The target is a diguanylate cyclase domain-containing protein from Niallia.

Target sequence: MIKRQALYDTLTELPNRRYLYKTMSELIEFQNESHSFALLFIDIDDFKQINDSLGHKYGDRALKLLAARMKGSIRETDFLCRLGGDEFILIIKDMNTEHELENYAKRLLAIFNHPLRMDNKLYSISCSIGISIYPYHGRDIETLMQNADKIMYQMKKSGKNGYQITKQ

Starting minibinder: DEERRRRNRRRLAELRRELAEFLARYERRGGDEATIALIRGNIGAIDFVDDEDEEDLIAVVEELIRQLREAEQ

The predicted pose of the binder on its target:
Amino acid sequence: MIKRQALYDTLTELPNRRYLYKTMSELIEFQNESHSFALLFIDIDDFKQINDSLGHKYGDRALKLLAARMKGSIRETDFLCRLGGDEFILIIKDMNTEHELENYAKRLLAIFNHPLRMDNKLYSISCSIGISIYPYHGRDIETLMQNADKIMYQMKKSGKNGYQITKQ
Amino acid sequence: DEERRRRNRRRLAELRRELAEFLARYERRGGDEATIALIRGNIGAIDFVDDEDEEDLIAVVEELIRQLREAEQ
């Protein structure tokens, strides 16, 4: 059995990057051609400002609290991981409609927009989400990741606190 | 401080039950998906909270429940 440290992020206890790649490789290798999955690249808006103004201890507390909220809200069949820093990946399996995907993204935004309270002070946090869909936006891990990352960055430039789905 | 931690954990357990009860009614009525996610997210926060954040989380969840009950009216 692989050690916990090899597959899990020590701060949030979510699956790490290595676990993500293992999961996606399995999905792509054993996927029925009729099934798709969505990759949501999630980045906390202005997280550097939180660390700079409050210190890394508060940044780490914010990450743990947000991870707990996300973990509680996702479906049992979905896969959530932390890549490092302020970046998270959510894999949504067995998607039926674009409407379902948009609703999922809106739910994530709501989780982030709900104020955090640390040492009796409220903090407003948001995120930017880029979405790619297997197989339409790529058939390998790197392509799906790159496309979701690119559109997430465009979301940040266009106003933050939102989502966009890869177009191509 | 053992007494405070025991009190905080008991309060969080009470709040978790209140959120779960509200969630069950709200889902049955076809409630808003963002609100459902918020309630489930706070249940998750209760399940994984560190000792140092317990009192703040209690305050956050108490306010959320108050808001949810007001909206139900």

Every structure and every effect on binding described here comes from computation rather than experiment.

## Round 1: A45G, D56A, A59G

The binder's A45 grazes target A68 and R69, and its A59 rests on target R117. Binder D56 lies against target R117, M118 and D119, forming a salt bridge with R117 and hydrogen bonds to the backbone of D119 and N120. Does trimming all three side chains weaken predicted binding?

Yes, greatly, and no reliable pose emerges. Losing D56's polar network is a plausible cause, though the three mutations cannot be separated.

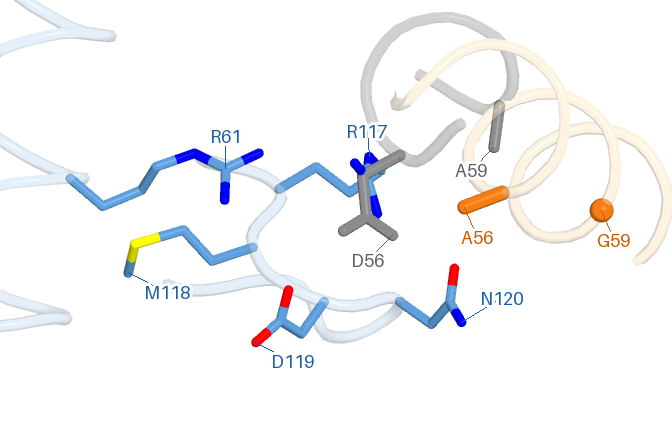
D56A and A59G near target R61 and R117–N120, with old side chains gray, new ones orange and target residues blue. Dashes in these pictures mark polar contacts in a single prediction; the text counts only contacts that most of the models share.

## Round 2: D56H

True or false: D56H alone, replacing the aspartate that pairs with target R117, would boost predicted affinity?

False; it falls steeply, and the binder's placement becomes uncertain. Histidine is bulkier and mostly neutral, so it probably cannot reproduce the salt bridge and backbone hydrogen bonds.

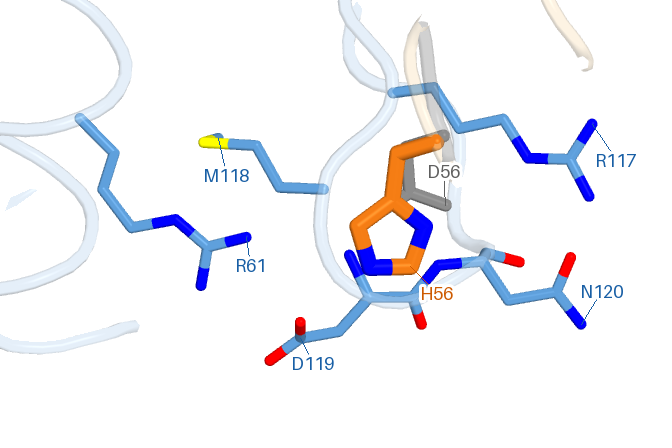
D56H, laid onto the earlier pose, beside target R61 and R117–N120.

## Round 3: A34N

A34, in the binder's second helix, only brushes target R107 and A110. Would you estimate that A34N improves, impairs or maintains binding?

It is predicted to improve binding, and this variant becomes the current lead. N34 settles against target A110, suggesting that the longer side chain closes a small gap.

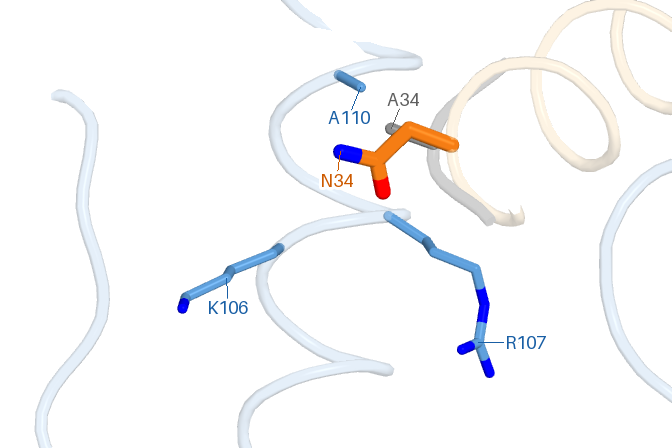
A34N with target K106, R107 and A110.

## Round 4: G44N

Binder G44 makes faint contact with A68 and G72 on a target helix. Is the G44N variant expected to bind less or more avidly than the current lead?

Far less avidly, by prediction, and without a dependable pose. Glycine probably lets the two helices approach more closely than an asparagine side chain permits.

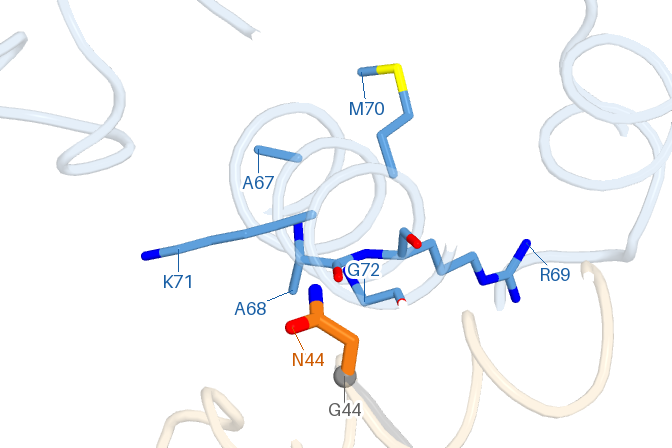
G44N, overlaid on the earlier pose, with target residues A67–G72.

## Round 5: A37R

Binder A37 nestles against target R107 and I111. Would the A37R variant be preferred over the current lead for engaging the target?

No, the current lead is predicted to bind much better. The variant cannot be placed with confidence, perhaps because arginine crowds a snug site and brings positive charge next to target R107.

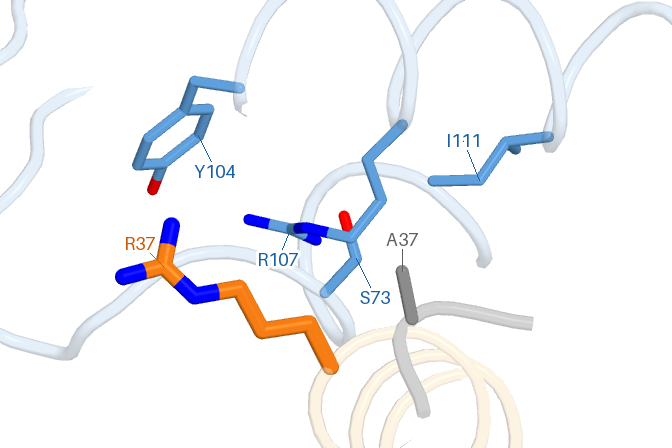
A37R among target S73, Y104, R107 and I111.

## Round 6: D53N

D53, in a binder loop, forms a salt bridge with target R61 and leans on target L65. With D53N, does the modelled binder hold on as well as before?

No, it is predicted to hold on far less well, with no clear binding arrangement. Asparagine keeps roughly the same shape, which points to the negative charge as the feature that matters.

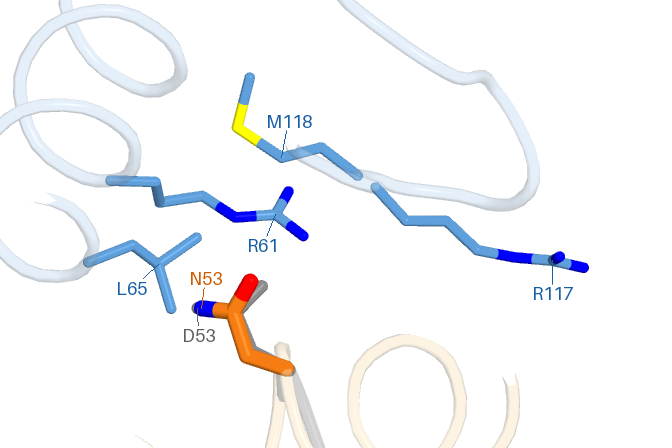
D53N, superimposed on the earlier pose, near target R61, L65, R117 and M118.

## Round 7: N34D, A45L, D56N

Binder N34 contacts target A110, A45 skims target A68 and R69, and D56 grips target R117 and the neighboring backbone. Do N34D, A45L and D56N together make a weaker predicted binder?

Yes, much weaker, and the pose is unresolved. Neutralizing D56 is a reasonable suspect, given round 2, but either companion mutation could contribute.

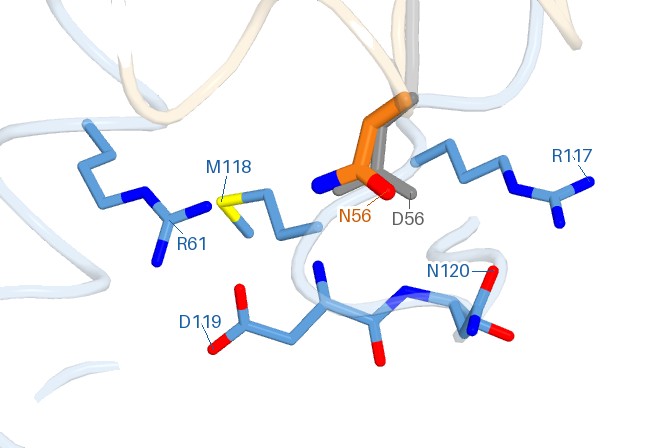
D56N, laid onto the earlier pose, with target R61 and R117–N120.

## Round 8: L38I

L38, on the binder's second helix, sits against target H114. True or false: swapping it for its isomer isoleucine would raise computed affinity?

True; it rises substantially, and L38I joins A34N in the current lead. I38 keeps the contact with target H114 and also reaches A110. Branching closer to the backbone seems to put hydrophobic bulk where this surface can use it.

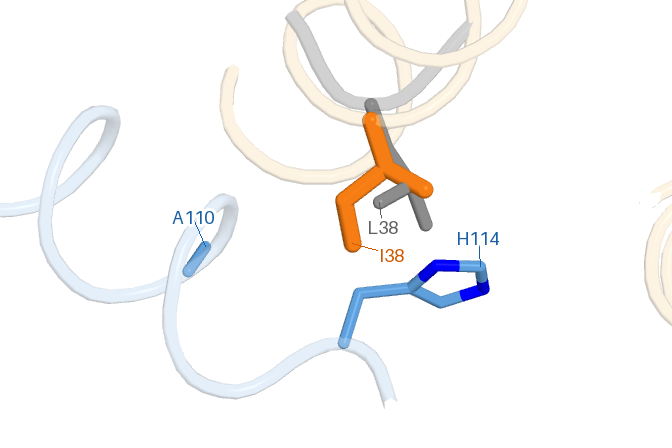
L38I with target A110 and H114.

## Round 9: G41S, D56E, A59G

Binder G41 lightly touches target A68, R69, G72 and S73, while D56 and A59 both engage target R117. Are G41S, D56E and A59G likely to improve, impair or maintain binding?

They are predicted to impair it severely. S41 meets target R69 and I111, but binder E33 and R40 lose their packing against target R107 and S73. E56 forms its salt bridge with target R61 instead of R117 and loses the hydrogen bond to N120, while G59 hardly reaches R117. Serine may wedge the helices apart and glutamate may be too long, though neither is tested alone.

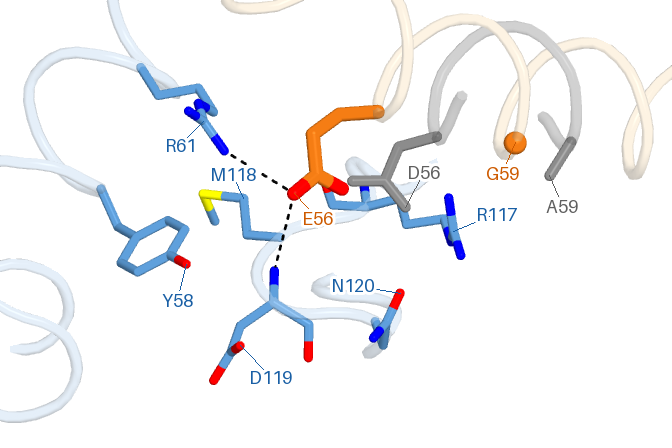
D56E and A59G with target Y58, R61 and R117–N120.

## Round 10: L64W

L64, in the binder's third helix, just reaches target H114. Would you expect the L64W variant to bind less or more avidly than the current lead?

Much less avidly, the prediction says. W64 does press on target H114, and binder N42 and D56 gain polar contacts, but binder E52 loses target R61 and D56 stops packing against target D119. The large ring may shift how the binder sits.

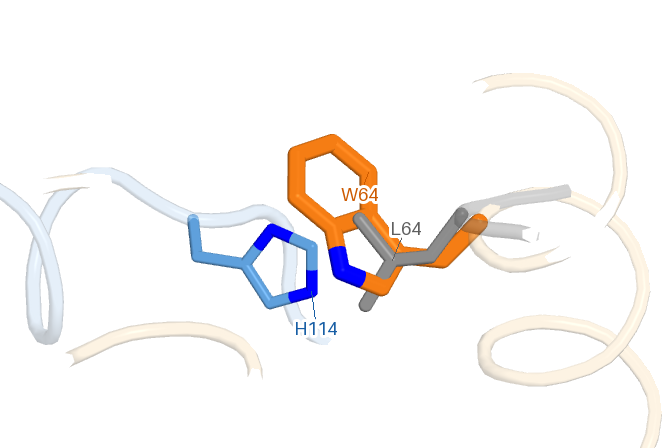
L64W beside target H114.

## Round 11: E33K, A37R, A45P

Binder E33 and A37 both lie against target R107, A37 also meets target I111, and A45 brushes target A68 and R69. Would a variant with E33K, A37R and A45P be preferable to the current lead?

No, its computed binding is far poorer, with no trustworthy pose. A37R is already damaging alone. Lysine probably adds repulsion near target R107, and proline may distort the binder's helix.

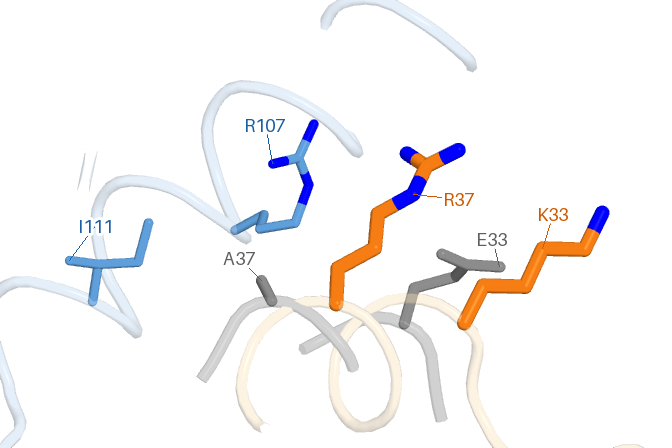
A37R and E33K near target R107 and I111.

## Round 12: N42D, A45L, L57N

Binder N42 grazes target H114, A45 grazes target A68 and R69, and L57 has no consistent partner on the target. After N42D, A45L and L57N, does the modelled binder still hold on as well?

Yes, and it is predicted to hold on better, so all three enter the current lead. D42 forms a salt bridge with target R69 and a hydrogen bond to H114. L45 lies across target L65 and R69, while N57 only skims target R61 and L65. In the binder's loop, V49 gains target L65 and D51 pairs with target R61, as D50 and E52 lose their salt bridges. Charge pairing and added hydrophobic contact plausibly explain the gain, but the credit belongs to the set.

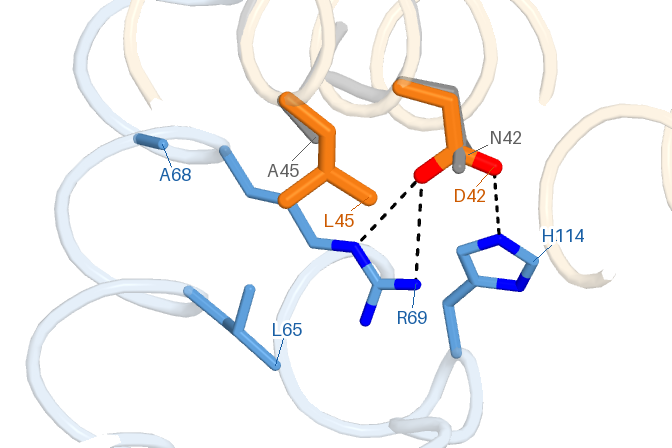
A45L and N42D with target L65, A68, R69 and H114.

## Round 13: V60F

Binder V60 rests against target R117. Does V60F make the design a weaker binder in the prediction?

Yes, far weaker. F60 still contacts target R117, but binder D56 no longer packs there, and the contacts just gained by V49 and D51 disappear. The aromatic ring may be too large to fit without disturbing its surroundings.

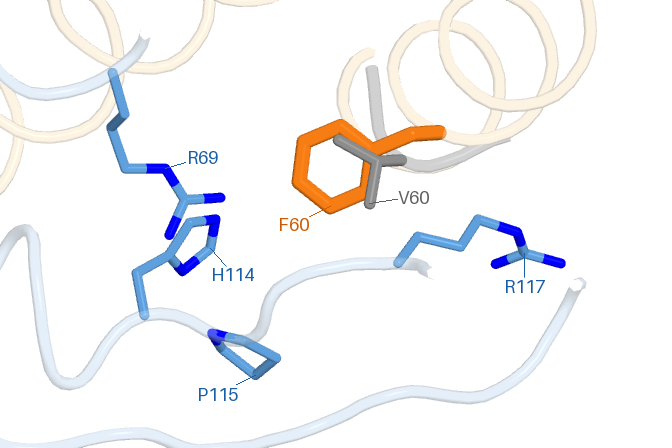
V60F near target R69, H114, P115 and R117.

## Round 14: A59V

Binder A59 also touches target R117. True or false: A59V would increase predicted affinity?

False; it stays about level, and the current lead keeps alanine. V59 makes the same contact, while salt bridges are traded elsewhere. The position appears to tolerate a little extra bulk without profiting from it.

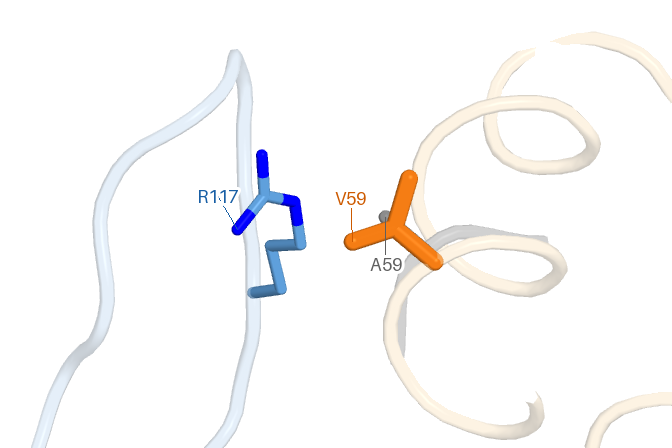
A59V beside target R117.

## Round 15: R10A, V60F, L64W

R10, in the binder's first helix, makes no lasting target contact, V60 meets target R117, and L64 brushes target H114. What is your estimate: do R10A, V60F and L64W improve, impair or maintain binding?

They greatly impair predicted binding. A10 still has no steady partner, F60 spreads over target H114, P115, R117 and L122, and W64 leans on H114. These broader contacts do not explain the drop, though each aromatic mutation is also harmful alone.

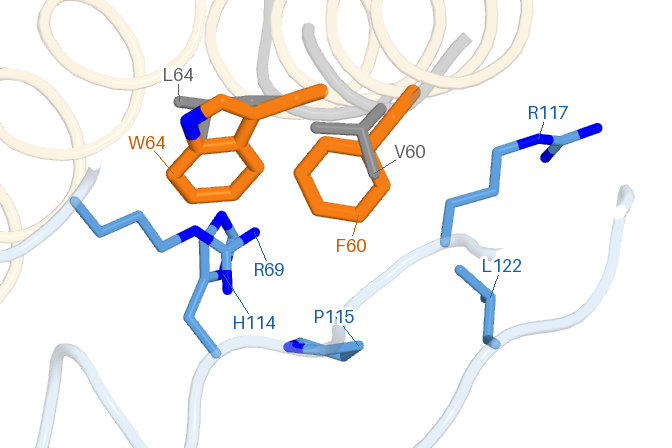
V60F and L64W with target R69, H114, P115, R117 and L122.

## What the predictions favor

The best design carries A34N, L38I, N42D, A45L and L57N, and is predicted to bind far better than the starting one, in a confidently modelled pose.

Final sequence: DEERRRRNRRRLAELRRELAEFLARYERRGGDENTIAIIRGDIGLIDFVDDEDEEDNIAVVEELIRQLREAEQ

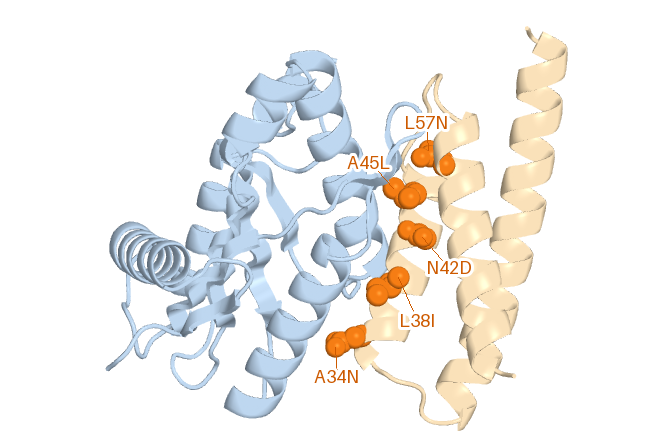
The final complex, with the target pale blue, the binder pale orange and side chains that differ from the start as orange spheres.

The predictions favor acidic binder residues facing the target's arginines: D56 at R117 and the adjacent backbone, D53 at R61, and D42 at R69. Single mutations support keeping D53 and D56, whereas D42 is supported only as part of a set.

Along the binder's second helix, they favor a close fit. N34 and I38 cover target A110, with I38 also on H114, while L45 and F48 supply hydrophobic contact along the target helix from L65 to K71. Binder positions 37 and 44, and perhaps 41, seem best kept small. Beside target R117, modest side chains suffice: alanine or valine at binder position 59 and valine at 60.

They disfavor removing the charges at binder positions 53 and 56, placing arginine at 37 next to target R107, and introducing large aromatic rings at 60 or 64, even when those rings touch more of the target.